The target is the acyl-coenzyme A thioesterase PaaI from Eubacteriales, or possibly one domain of it. The site is a face of β-sheet with an adjoining loop, where hydrophobic side chains lie among polar and charged ones.

Target sequence: MEFEKLYELRKDPTEFAIQMGFRTVEIRKGYARGELEITEQHRNSLGTVHGGCIFAIADTNGATAAMTCGHYCTTVNGDIHFLRPARNTRKLIVEAREAKAGKTISVYDIEVSDDEGRLIAKGLFSYYTLEQMI

The starting design, an 82-residue minibinder: GLSPEVEEAVKLLEGFAEVFDEGDFSDYRDRTVARQIVNTFAGYAAILSREEALDLLAELEKRVGDLPRMRDVLAAQRRVLQ

In silico complex, binder last:
């Protein structure tokens, strides 16, 4: 299976996003999609999904897409806008699409939507390409 | 030579320059990348000495200062440091 090592990396139970329940669904060159089933641990005191939770799954999914280049990548910058509160949301869907690809820096368009297709958050994340190969 | 912190900053900002000089300025992605460059420079300038920040700027001007969009960004940063 193409990108098998990346799928395995995203199953590591010691990883922060995996412990939150984030699950990678699809990986293609320059693209990744994942999902998070929402439970009470993800909610803030107002009942909406915590902004930090949304940031974490956006960043993790963006890094997965960036690593389709064959190298480990690390986050340099994450620019995110919370456009709609995620109230009573059962699931969040995160998509990352390559926006710009350089040798050192790659930039990913990130969209987070709910189970009804509503856009919850949108961002542009930049990743540094490490020398380490996957 | 350059300090390790300046060398790291040069690599990151030069990497951004590779993906910034193209595109439509009306494109929000190009505007966002421009902001990321400015904020990355500002972040390094906050932890570097003034002399190290000037070294960073001079090195970037040498390496990517001929790129039209980078030239404008770097000129603005020079005015801030002075």

Two binder helices lie against the sheet, the first near target Val76, Ile105 and Tyr128, the second across target Asn77, Asp79, Asp109 and Leu124. Below, residues numbered up to 40 are the binder's, and those from 76 onward are the target's. All structures and outcomes are computed from modelled interfaces, not measured. Each round is compared with the baseline, the best design so far.

The first round changes Arg29 to Tyr and Gln36 to Leu. Arg29 forms a salt bridge with target Asp109 and rests on Leu124, while Gln36 lies against Asn77 and hydrogen-bonds to Ser126 and the Leu124 backbone. By the model, the variant is less likely to bind. It has no reliable placement on the target, so the loss of polar pairing is only a plausible cause.

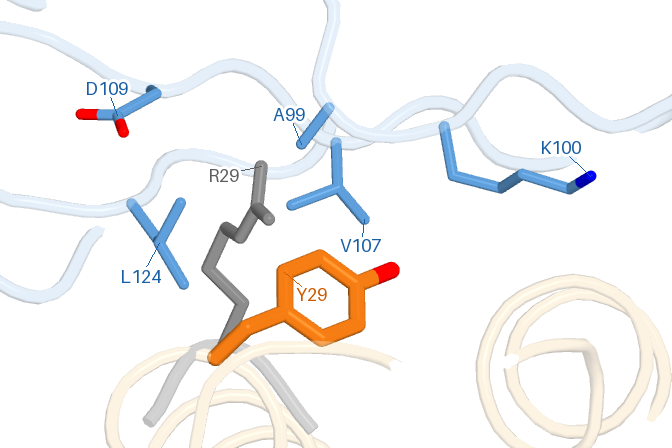
Arg29 to Tyr near target Asp109 and Leu124, with the old side chain gray, the new one orange and target residues blue. Throughout, dashed lines are the polar contacts of just the one model drawn; the discussion ignores those that don't recur across predictions.

Next come Tyr28 to Phe and Gln36 to Arg, at positions that touch target Lys122 and the Asn77–Ser126 region, respectively. The model finds binding about as likely as before, and the baseline stands. Arg36 preserves the glutamine's hydrogen bonds and adds a salt bridge to Asp79, but Phe28 leaves Lys122 and only grazes Asp109. Gains and losses may cancel.

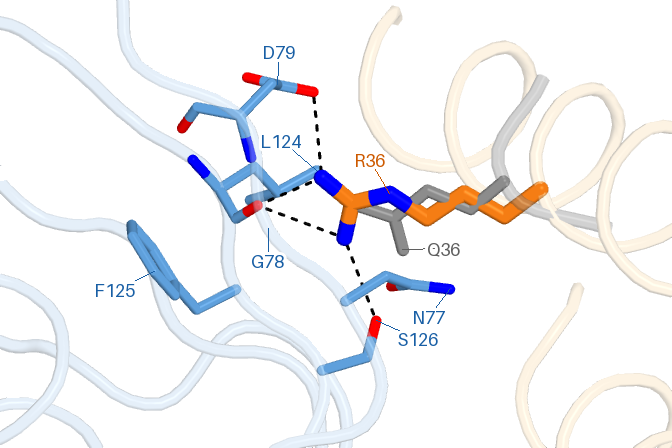
Gln36 to Arg among target Asn77, Asp79, Leu124 and Ser126.

Round three changes Ser26 to Asp, at a loop position with no stable target contact. This design is more likely to bind, by the model, and becomes the baseline. Asp26 also stays clear of the target, but binder Val19 now meets Ile105, Phe25 meets Ala99, and Glu22 replaces Asp30 as the salt-bridge partner of Lys100. The benefit seems indirect, perhaps through the shape of the loop.

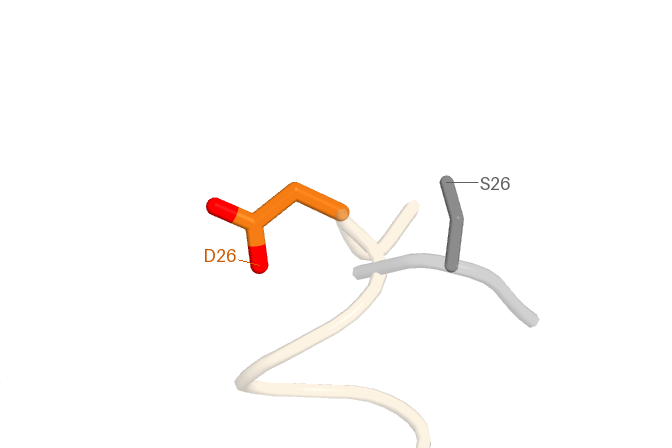
Ser26 to Asp, with the old binder overlaid on the new pose and no target residue close enough to draw.

Round four tries Val19 to Gln and Gln36 to Lys. Val19 sits against target Lys100 and Ile105, and Gln36 by now also hydrogen-bonds to Asp79. The model makes binding far less likely. No dependable pose emerges. Glutamine may be too long for position 19, or lysine unable to reproduce the amide's hydrogen bonds.

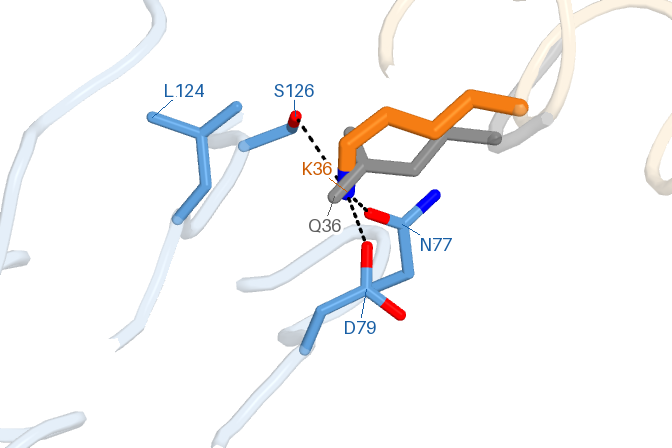
Gln36 to Lys beside target Asn77, Asp79 and Ser126.

Leu12 to Met and Tyr28 to Met follow. The leucine touches target Val76, Ile105 and Tyr128, and the tyrosine His81 and Lys122. The pair is less likely to bind in the model. Met12 loses Ile105 and Met28 holds no lasting contact, suggesting that flexible chains fill these places less well than a branch and a ring.

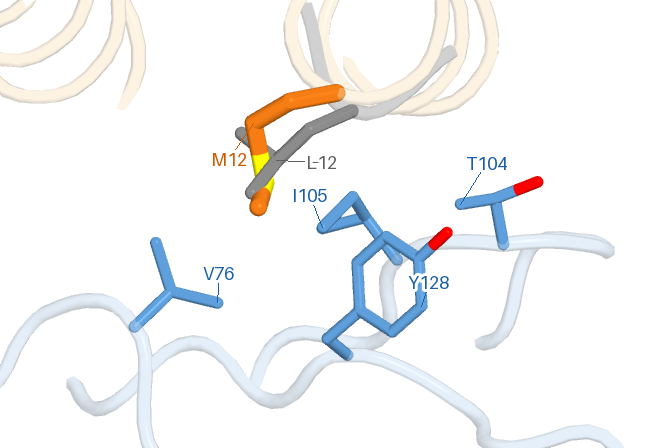
Leu12 to Met near target Val76, Ile105 and Tyr128.

Round six combines Gly23 to Glu, in the loop that brushes target Lys100, with Arg29 to His, at the salt bridge to Asp109. Modelled binding becomes less likely. His29 hydrogen-bonds to Asp109 and keeps Leu124, whereas Glu23 finds no partner and binder Phe25 leaves Ala99. A disturbed loop could be responsible, though the histidine cannot be cleared.

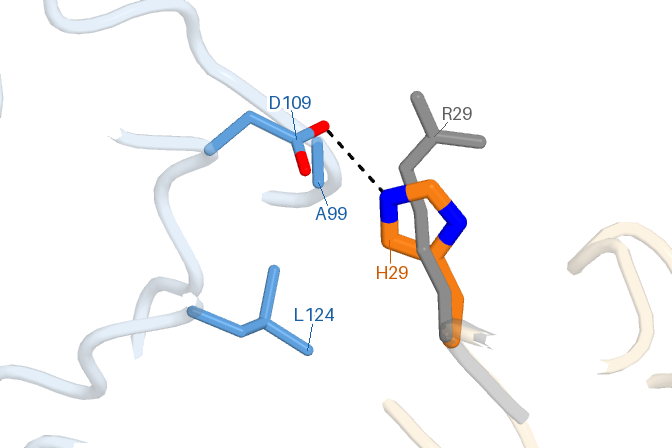
Arg29 to His beside target Asp109 and Leu124.

In round seven, Glu8 to His alters a residue that skims target Tyr128, and Arg29 to Phe again alters the partner of Asp109. The variant is less likely to bind, by the model. His8 settles on Tyr128 and Phe29 on Ala99, Lys100, Val107 and Leu124. Yet Asp109 loses its partner, and binder Glu22 and Phe25 lose their salt bridge and packing, so the ring may merely displace useful contacts.

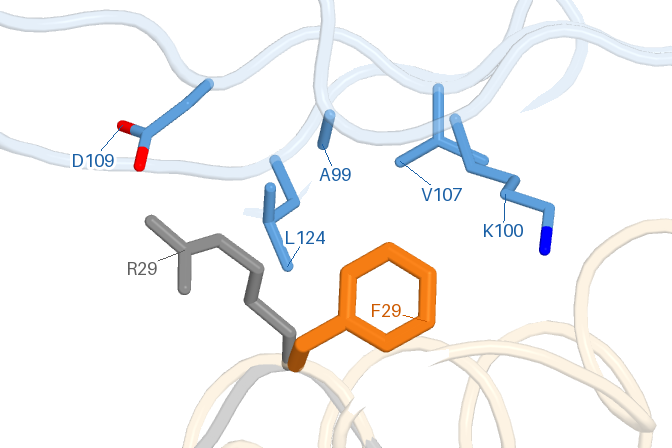
Arg29 to Phe among target Ala99, Lys100, Val107, Asp109 and Leu124.

Round eight pairs Phe16 to Asn with Gln36 to Arg. Phe16 covers target Val76, Ile105 and Ser126, next to the hydrogen bonds of Gln36. The model rates binding far less likely and gives no trustworthy pose. Since Arg36 is tolerated in round two, suspicion falls on the small, polar Asn16, although the accompanying changes differ.

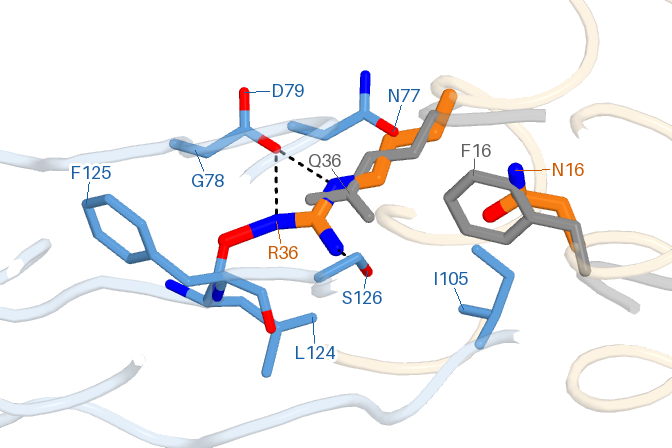
Phe16 to Asn and Gln36 to Arg near target Asn77, Asp79, Ile105 and Ser126.

Gln36 to His is then tested alone, at the position bonded to target Asp79, Ser126 and the Leu124 backbone. By the model, binding is less likely. His36 still lies against Asn77 but makes none of those hydrogen bonds. Polarity alone appears insufficient, and the rigid ring probably lacks the reach and geometry of glutamine or arginine.

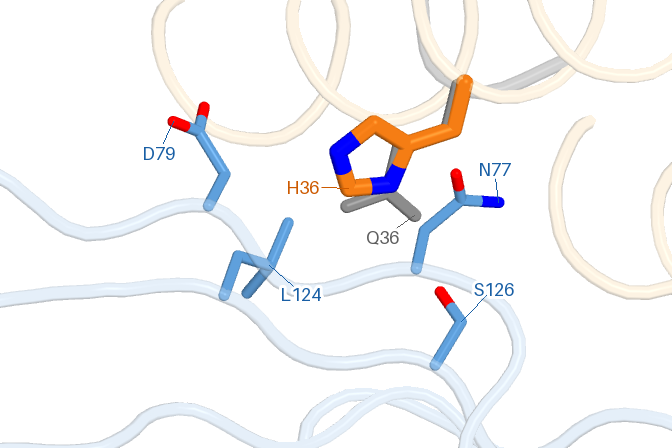
Gln36 to His near target Asn77, Asp79, Leu124 and Ser126.

Round ten makes Val19 to Thr, against target Lys100 and Ile105, and Thr32 to Val, against Asp79 and Leu124. The result is more likely to bind, by the model, and is the new baseline. Both residues keep their neighbours. Thr19 adds a hydrogen bond to the Ile105 backbone, and binder Tyr28 gains one to His81. These swaps preserve shape, and may place a hydroxyl where it has a partner and a methyl beside a leucine. Their separate contributions are unknown.

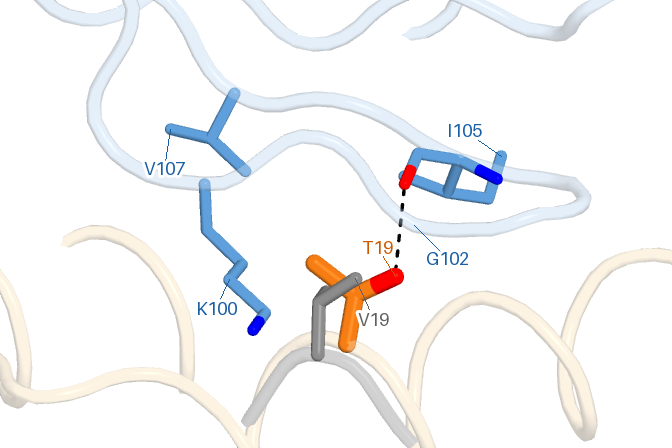
Val19 to Thr beside target Lys100 and Ile105.

Arg29 to Gln comes next, with Val38 to Ile. Arg29 pairs with target Asp109 but also lies near the like charge of Lys122, while Val38 has no regular target contact. The model judges this design more likely to bind, and both substitutions are kept. Gln29 hydrogen-bonds to Asp109 and retains Leu124, plausibly satisfying the acid without repelling the lysine. Ile38 remains off the interface but may contribute indirectly.

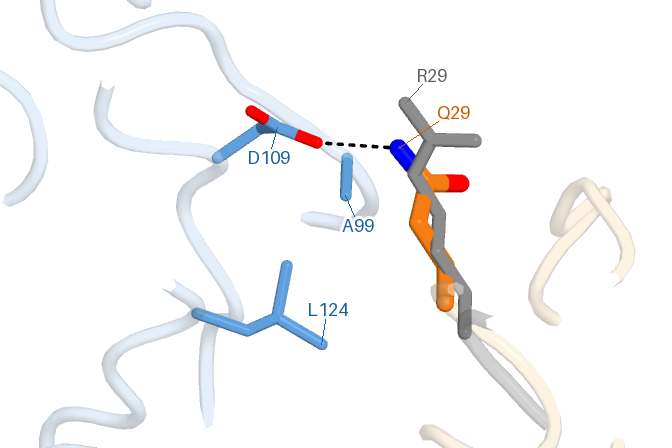
Arg29 to Gln beside target Asp109 and Leu124.

Round twelve introduces Glu22 to Ile, at a residue now just grazing target Lys100, and Gln36 to Ile, amid the bonds to Asp79, Leu124 and Ser126. Binding is far less likely, according to the model. Ile22 rests on Lys100 and Ile36 on Asn77, but the hydrogen bonds of position 36 vanish, as do those from binder Tyr28 to His81 and Thr40 to Asn77. Stranded polar groups on the target are a likely cost.

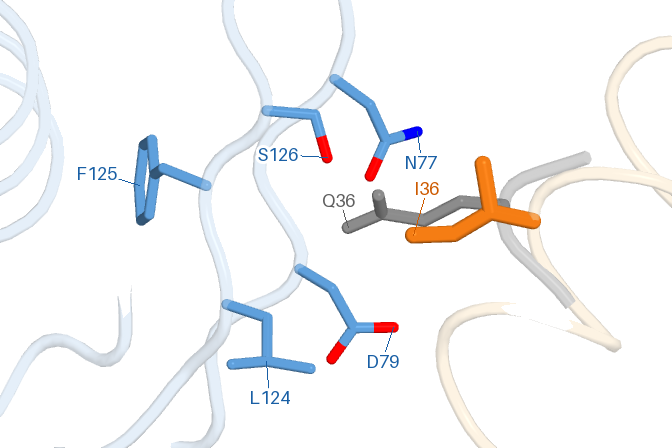
Gln36 to Ile near target Asn77, Asp79, Leu124 and Ser126.

Val10 to Ala and Asp30 to Tyr change residues that have no persistent contact with the target. By the model, the design is more likely to bind, and it takes over as the baseline. Neither new side chain engages the target, so the contacts do not explain the gain.

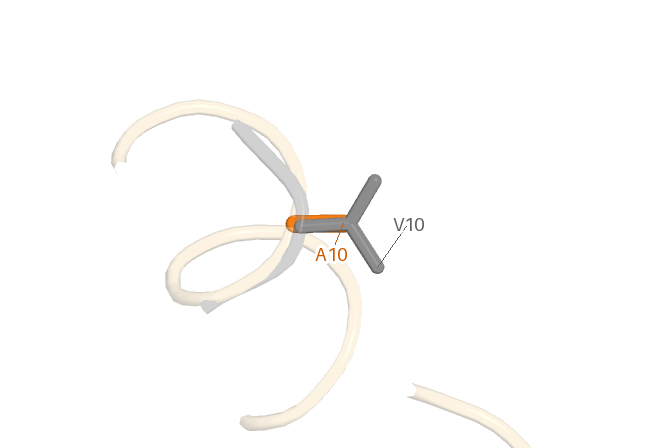
Val10 to Ala, with no target residue close enough to draw.

Round fourteen tests Phe16 to Ile and Gln29 to Lys. Phe16 lies on target Ile105 and Ser126, and Gln29 on Asp109 and Leu124. The model finds the variant far less likely to bind. Lys29 forms a salt bridge with Asp109, but Ile16 falls short of Ser126 and binder Glu22 loses its salt bridge to Lys100. The missing ring, the positive charge restored at position 29, or both may be at fault.

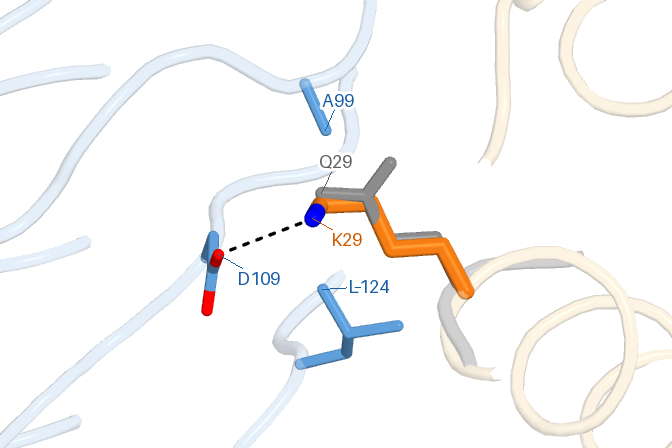
Gln29 to Lys near target Ala99, Asp109 and Leu124.

Phe16 to Thr is paired with Tyr28 to Lys, replacing the ring on target Ile105 and Ser126 and the ring on His81 and Lys122. Modelled binding is far less likely. Thr16 reaches only Ile105, and Lys28 has no settled contact. Both changes give up broad packing surfaces, and the new lysine may also be repelled by Lys122.

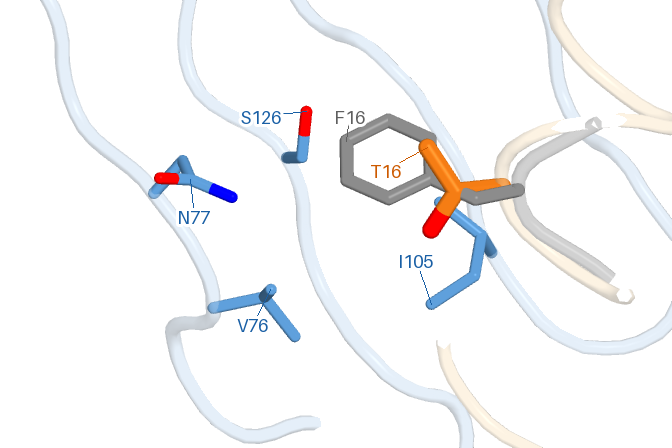
Phe16 to Thr near target Ile105 and Ser126.

Round sixteen makes Gly15 to Ala, where the helix skims target Thr104 and Ile105, and Phe16 to Trp, over Ile105 and Ser126. This variant is less likely to bind, by the model. Ala15 touches Thr104, and Trp16 extends to Val76 and Asn77 and hydrogen-bonds to Ser126. However, the binder–target pairs Leu12–Val76, Glu22–Lys100 and Tyr28–His81 lose their packing, salt bridge and hydrogen bond, as though the added bulk shifts the helices.

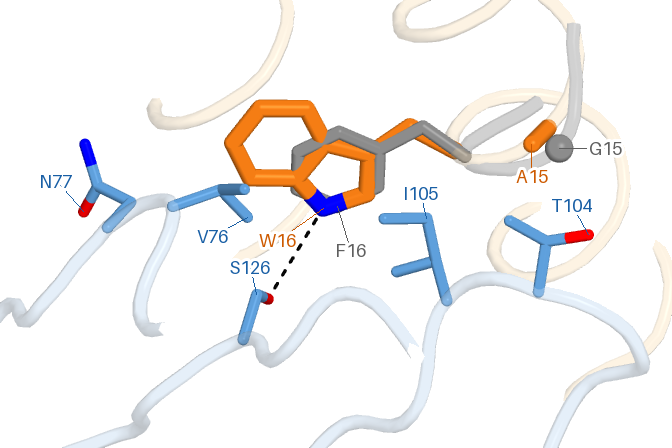
Gly15 to Ala and Phe16 to Trp near target Val76, Thr104, Ile105 and Ser126.

Gly23 to Arg is made alone, in the loop that lightly touches target Lys100. The model makes binding far less likely. Arg23 gains no firm contact, binder Asp24 takes the Lys100 salt bridge from Glu22, and Thr19 loses its packing against Ile105. Taken with round six, this suggests that the loop needs a backbone conformation suited to glycine.

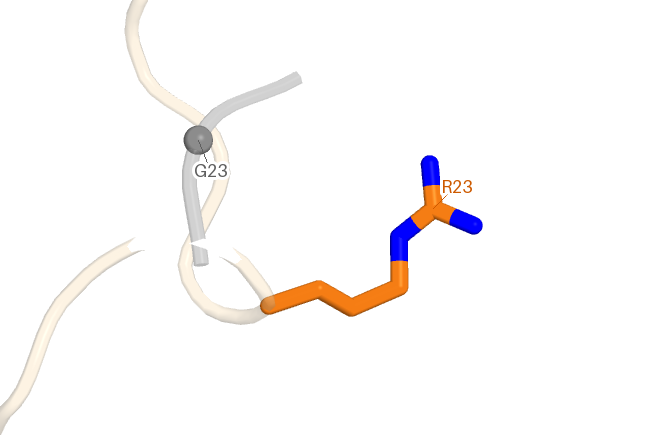
Gly23 to Arg, with the old binder overlaid on the new pose and no target residue close enough to draw.

Gly15 to Val changes the close approach to target Thr104 and Ile105. By the model, the design is far less likely to bind. Val15 presses on both residues, and binder Glu22 again loses its salt bridge. As with alanine, a side chain here may prop the helix out of position, and valine is also a poor helix former.

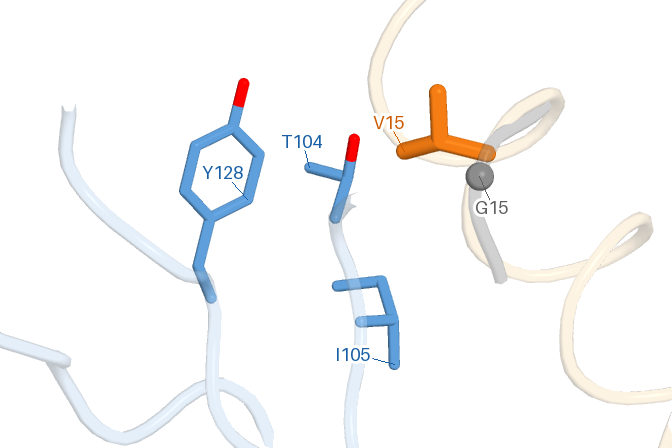
Gly15 to Val beside target Thr104 and Ile105.

The best design is the baseline from round thirteen, carrying Val10 to Ala, Val19 to Thr, Ser26 to Asp, Arg29 to Gln, Asp30 to Tyr, Thr32 to Val and Val38 to Ile. Its interface is confidently modelled, and it is predicted to be far more likely to bind than the start.

Final sequence: GLSPEVEEAAKLLEGFAETFDEGDFDDYQYRVVARQIINTFAGYAAILSREEALDLLAELEKRVGDLPRMRDVLAAQRRVLQ

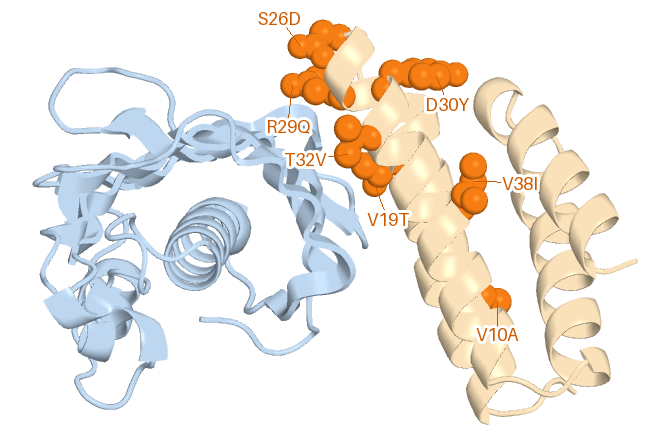
The whole final complex, with the target pale blue, the binder pale orange and side chains that differ from the start as orange spheres.

On the first helix, the predictions favor Leu12 against target Val76, Ile105 and Tyr128, a phenylalanine-sized ring at 16 over Ile105 and Ser126, and a compact Thr19 bonded to the Ile105 backbone. Binder Glu22 and Phe25 attend to target Lys100. On the second helix, they favor Tyr28 at His81 and Lys122, a neutral hydrogen-bond donor such as Gln29 at Asp109, and small hydrophobic residues at 32 and 33 against Leu124 and Val107. Position 36 needs a long, flexible donor, glutamine or possibly arginine, to join Asp79, Ser126 and the Leu124 backbone, with Thr40 bonded to Asn77 nearby.

The predictions argue against replacing Gly15 or Gly23, shrinking Phe16, or putting histidine or a hydrophobic residue at 36. Many of these preferences rest on paired substitutions and remain inferences. Across the site, added bulk tends to fare worse than a close fit with well-matched polar groups, and positions away from the interface, such as Asp26, can matter too.